Our target is RaiA, a ribosome-associated translation inhibitor from Bacteroidota, or possibly one domain of it. The site lies across several of its β-strands and takes in a loop and part of a helix.

The target sequence is: MDIRINPVGFSVNPVLEEFINKKFSKLEKYHDGIMSIDVTLKLEKDDHLENKLAEVHVDVKGQDVFAKKNAKTFEETVDELYDVLKRQLVRAKEKREN

The binder is a nanobody, and it starts as: EVQLVESGGGLVQPGGSLRLSCAASGFTISLYAMSWVRQAPGKGLEWIGVIFLSGSTYYNPSLKSLVTISRDNSKNTLYLQMNSLRAEDTATYYCARGKFSGSIYRPLDADIWGQGTTVTVSS

Residues are numbered sequentially along each chain, not by an antibody convention. Nothing here is measured in a lab: the structures are predictions, and each effect is judged from the computed interface. The starting design has no reliably predicted position on the target, and each mutant is made from the best design so far and compared with it.

Would a mutant carrying L31N and S103Y outcompete the starting design for the target? Yes, it is predicted to, and both swaps are carried forward. The nanobody now takes up a definite position. In its CDR3 loop, Tyr103 makes a backbone-to-backbone hydrogen bond with the target's Lys68, and also hydrogen-bonds to and lies against the neighbouring Lys69. In CDR1, polar Asn31 replaces a greasy leucine but finds no steady partner. The swaps arrive together, so we cannot credit either alone.

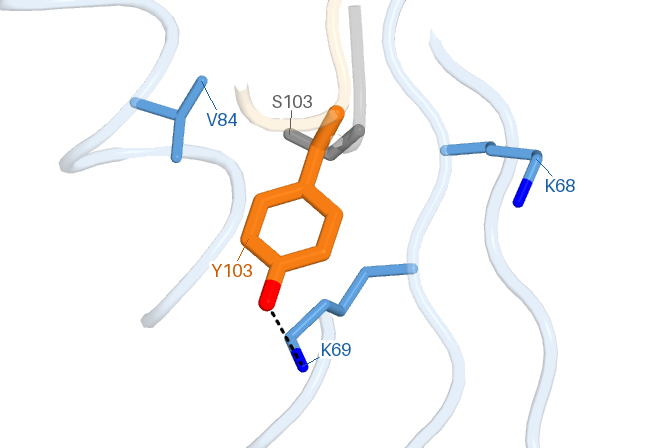
S103Y beside the target's Lys68, Lys69 and Val84, with the old side chain in gray, the new one in orange and target residues in blue. In every panel, a dashed line is a polar contact in that particular model; a bond that most other predictions lack is treated as absent in the text.

Can you tell me whether the F100L mutant binds more tightly or more loosely than the best design so far? Far more loosely, the prediction says. Phe100, in CDR3, rests against the target's Lys68, and with leucine there the nanobody can no longer be placed with confidence. Leucine is still hydrophobic, so the long lysine side chain may need the broad, flat face of a ring.

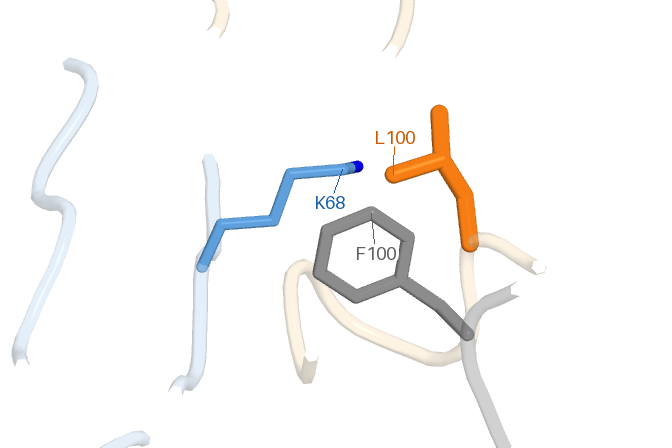
F100L beside the target's Lys68.

True or false: F52K together with Y103D would favor binding? False; the pair is predicted to disfavor it heavily. Phe52, in CDR2, sits against the target's Glu55 and Phe66, while the binder's Tyr103 meets the target's Lys68 and Lys69. You might expect a lysine to suit the glutamate and an aspartate to suit the lysines, yet no convincing complex forms. Burying new charges may cost more than pairing them repays, though we cannot say which swap does the harm.

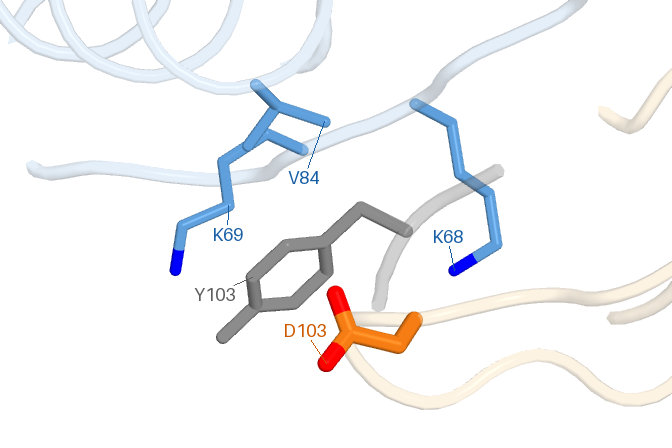
Y103D with the target's Lys68, Lys69 and Val84.

Do I104T and P107N compromise recognition of the target? Yes, predicted recognition is badly compromised. In CDR3, Ile104 nestles among the target's Val65, Ala67 and Val84, where strand meets helix, and Pro107 leans on the target's Phe66. The mutant has no settled position. Both swaps bring polar groups to nonpolar surfaces, and losing proline may also loosen the loop; either could be responsible.

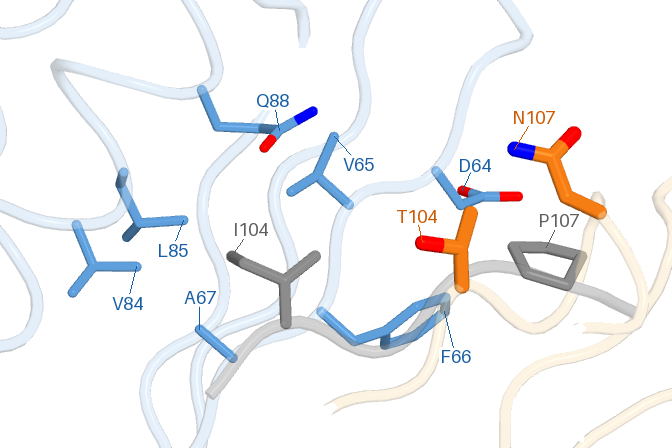
I104T and P107N near target residues including Val65, Phe66, Ala67 and Val84.

Does Y105E cost us anything in binding? Yes, a great deal of predicted binding is lost. Tyr105, in CDR3, holds the target's Phe66 both by packing and through a hydrogen bond between their backbones. Glutamate could in principle keep that bond, but the complex becomes uncertain, which suggests that the side chain matters too. A charged carboxylate is a poor companion for a phenyl ring.

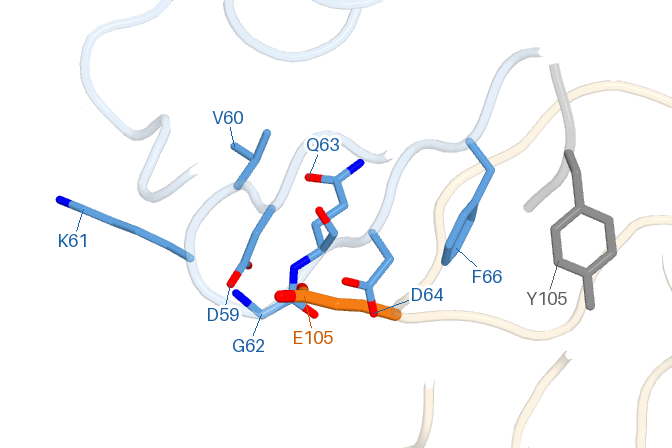
Y105E beside Phe66 and the target's stretch from Asp59 to Asp64.

Would the R106Y mutant outcompete the best design so far? No, it is expected to lose by a wide margin. Arg106, in CDR3, only grazes the target's Gln63, Val65 and Gln88, yet with tyrosine there no dependable arrangement emerges. Such light contacts do not explain so large an effect. Perhaps a stiff ring cannot fit where a flexible, charged chain can.

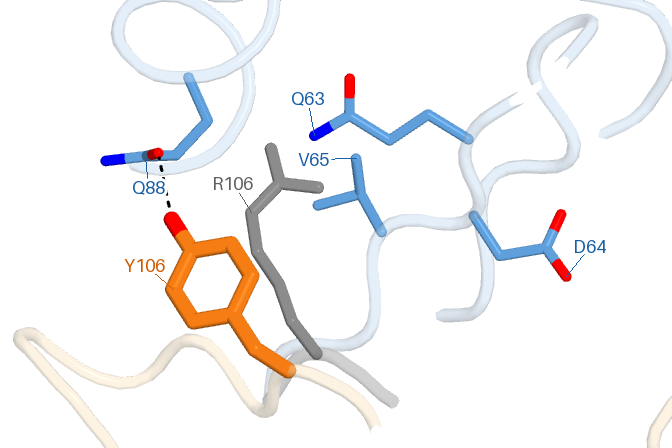
R106Y with the target's Gln63, Asp64, Val65 and Gln88.

Would you say the F52W mutant binds more tightly or more loosely? Much more loosely, as modelled. Tryptophan keeps this CDR2 position aromatic, but the fit against the target's Glu55 and Phe66 gives way to an uncertain placement. The likely reading is that the space suits a phenyl ring and cannot take the larger indole.

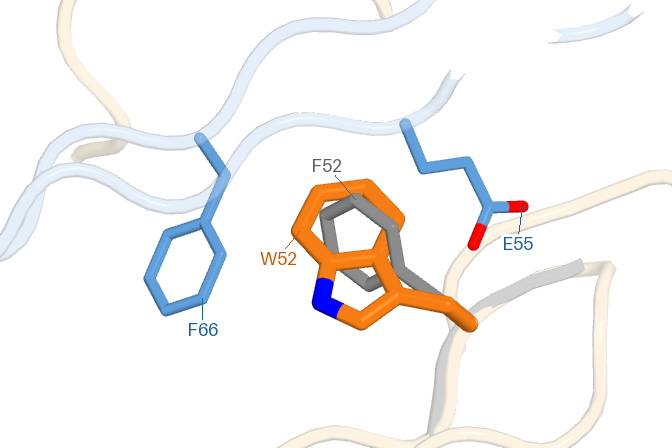
F52W beside the target's Glu55 and Phe66.

True or false: relative to the best design so far, Y105G would favor binding? False; computed binding falls sharply. Glycine removes the binder's ring from beside the target's Phe66 and makes the backbone more flexible, and the nanobody finds no clear seat. Since glutamate and glycine both do badly, the shared problem is probably the missing tyrosine side chain, beyond any trouble from charge.

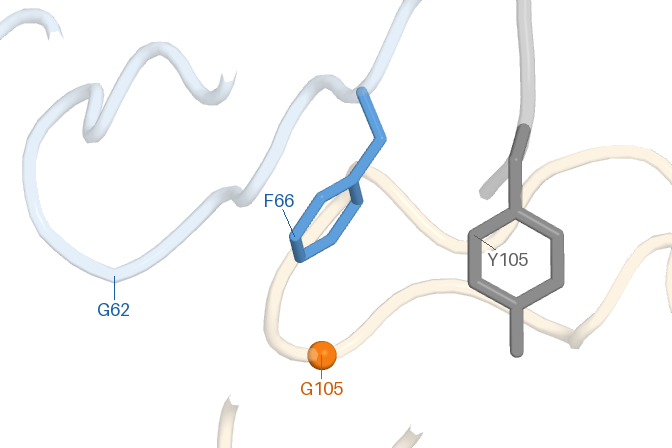
Y105G with the target's Gly62 and Phe66.

Does Y103G compromise recognition of the target? No, predicted recognition improves, and this mutant becomes the best design so far. Gly103 keeps the backbone hydrogen bond to the target's Lys68 while giving up the tyrosine's contacts with Lys69. The binder's Pro107 also comes away from the target's Phe66. Lost contacts cannot by themselves explain a gain, but glycine may let CDR3 lie more comfortably along the target strand. Notice that two nearby tyrosines, each with a backbone bond, respond to the same swap in opposite ways.

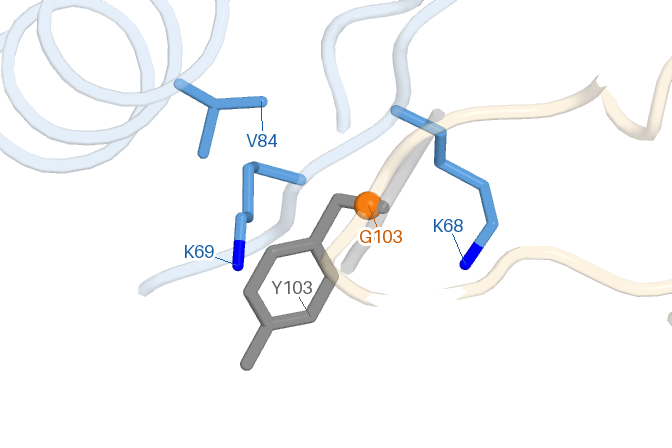
Y103G beside the target's Lys68, Lys69 and Val84.

Does F52V cost us anything in binding? Yes, the predicted cost is large, and the nanobody's position is no longer clear. Valine is hydrophobic, but it is short and branches close to the backbone. It probably cannot reach across the target's Glu55 and Phe66 as the binder's Phe52 does, so going smaller serves no better than going larger.

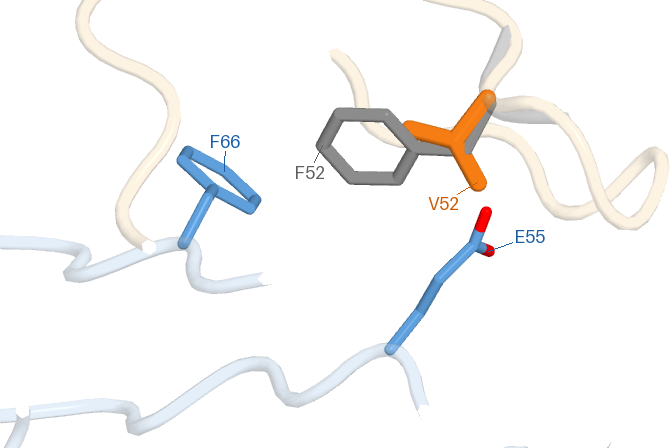
F52V with the target's Glu55 and Phe66.

Would a mutant with F52K and F100M outcompete the best design so far? No, it is predicted to fall far behind. The binder gives up one ring against the target's Glu55 and Phe66 and another against Lys68, and no trustworthy complex remains. Flexible chains seem poor substitutes for flat, rigid surfaces, although this mutant cannot divide the blame between them.

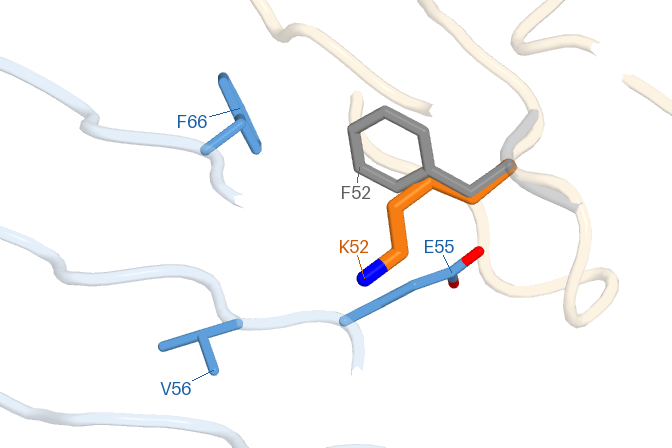
F52K near the target's Glu55, Val56 and Phe66.

Tell me, does the F52N mutant hold the target more tightly or more loosely? Far more loosely, by prediction. Asparagine might offer a hydrogen bond to the target's Glu55, but it has little nonpolar surface for Phe66, and the binder is left without a well-defined position. Taken with tryptophan and valine, this points to a need for phenylalanine's particular size and shape.

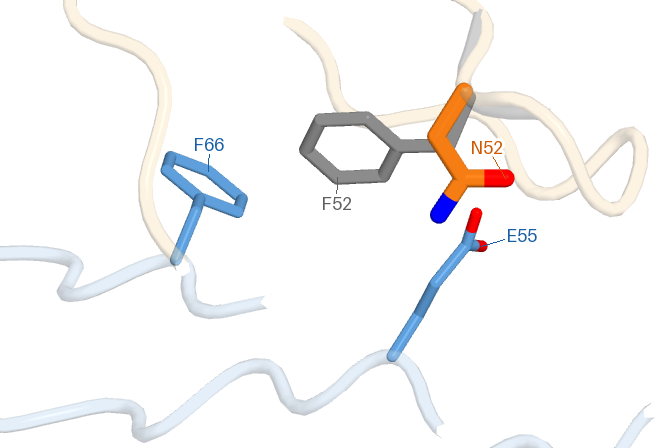
F52N beside the target's Glu55 and Phe66.

True or false: Y58H together with I104F would favor binding? True, according to the prediction, and both are carried forward. In CDR2, His58 stays against the target's Phe66 but drops the tyrosine's contact with the target's His57. In CDR3, Phe104 keeps the isoleucine's current target partners, Ala67, Val84 and Gln88, and adds Val65 and Leu85.

The interface shifts elsewhere too. In CDR1, Ser30 and Asn31 gain hydrogen bonds to the target's Lys42, with Asn31 also pressing against it. Meanwhile the binder's Ser54 and Arg106 lose hydrogen bonds to the target's Glu55 and Gln88, respectively, and its Tyr105 stops packing against the target's Phe66. From this mutant alone we cannot tell which swap helps.

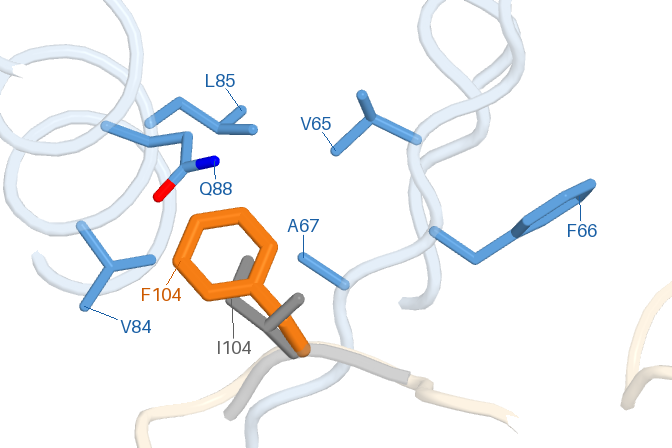
I104F among the target's Val65, Phe66, Ala67, Val84, Leu85 and Gln88.

Do Y32M and F52H compromise recognition? Yes, modelled recognition suffers severely. Tyr32, in CDR1, only brushes the target's Glu44 and Lys68, whereas the binder's Phe52 lies against Glu55 and Phe66, and the mutant has no assured placement. A smaller, more polar ring at 52 is the natural suspect, given the other swaps there, but methionine at 32 may contribute.

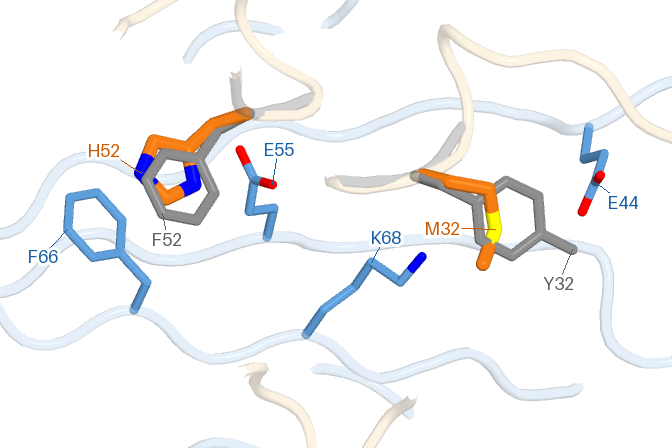
F52H and Y32M with the target's Glu44, Glu55, Phe66 and Lys68.

Does F104I cost us anything in binding? No, it gains predicted binding, so we keep isoleucine. Ile104 touches the target's Val84 and Gln88, giving up the ring's contacts with Val65, Ala67 and Leu85. The binder's Asn31 loses a contact with the target's Glu44, and its Arg106 comes close to the target's similarly charged Arg91. None of this explains the gain, though the smaller side chain may fit with less strain. Because this swap undoes I104F, the only difference from the design that introduced Gly103 is Y58H. We can therefore credit histidine with the improvement over that design.

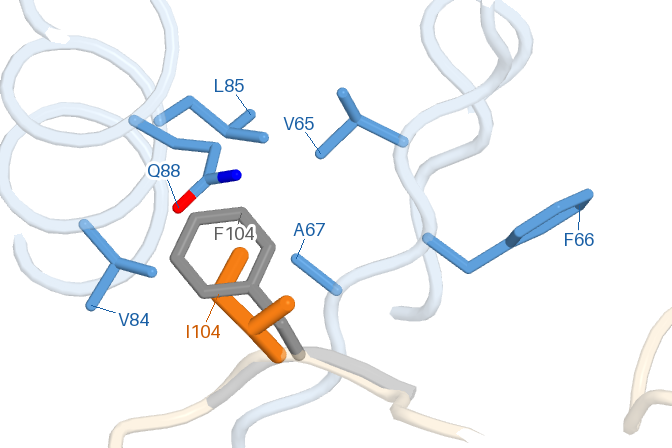
F104I among the target's Val65, Phe66, Ala67, Val84, Leu85 and Gln88.

Would the S30Q mutant outcompete the best design so far? No, it is expected to lose, and serine stays. Ser30, in CDR1, hydrogen-bonds to the target's Lys42, which glutamine only skims. The binder's Leu53 also trades its contact with the target's Glu55 for one with the target's own Leu53. Glutamine can form hydrogen bonds, but it is probably too long to place its amide where the serine hydroxyl sits.

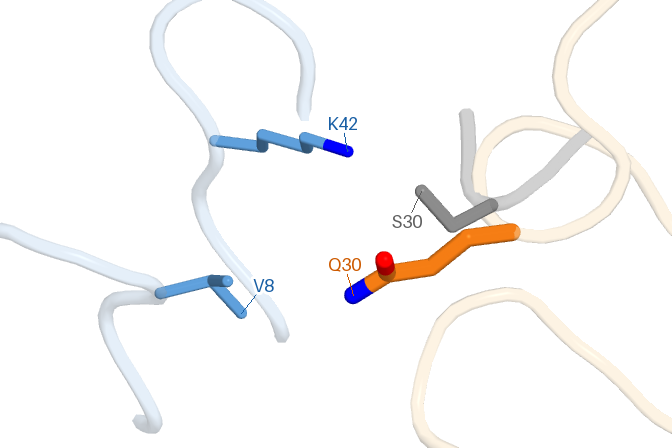
S30Q near the target's Val8 and Lys42.

The best design overall differs from the start by L31N, Y58H and S103G. It is predicted to bind far better than the start, and its interface is modelled with confidence.

Its sequence is: EVQLVESGGGLVQPGGSLRLSCAASGFTISNYAMSWVRQAPGKGLEWIGVIFLSGSTHYNPSLKSLVTISRDNSKNTLYLQMNSLRAEDTATYYCARGKFSGGIYRPLDADIWGQGTTVTVSS

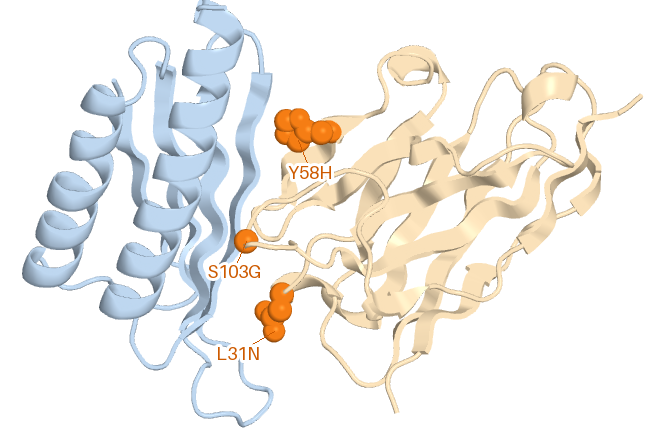
The whole final complex, with the target in pale blue, the binder in pale orange and the side chains that differ from the start as orange spheres.

So what does this target want from a binder? The predictions favor a CDR3 that pairs its backbone with the target strand, Gly103 with the target's Lys68 and Tyr105 with its Phe66. Along that loop they prefer glycine to tyrosine at 103, isoleucine to phenylalanine at 104 against the helix, and a tyrosine ring at 105. They also favor the binder's Phe100 over the target's Ala67 and Lys68.

In CDR2, they favor Phe52 and His58 around the target's Phe66, with the binder's Leu53 lying across the target's Thr40, Lys42 and Glu55. Backbone hydrogen bonds link that leucine and the adjacent Ser54 to Glu55. In CDR1, the favored design offers short polar side chains, Ser30 and Asn31, to the target's Lys42, and Asn31 also makes a backbone hydrogen bond to the target's Lys68.

The predictions argue against making the binder's Phe52 larger, smaller or more polar, removing the rings at 100 or 105, lengthening Ser30 to glutamine, or replacing Arg106 with tyrosine. Less certainly, because the swaps come in pairs, they discourage charges at 52 and 103 and polar residues at 104 and 107.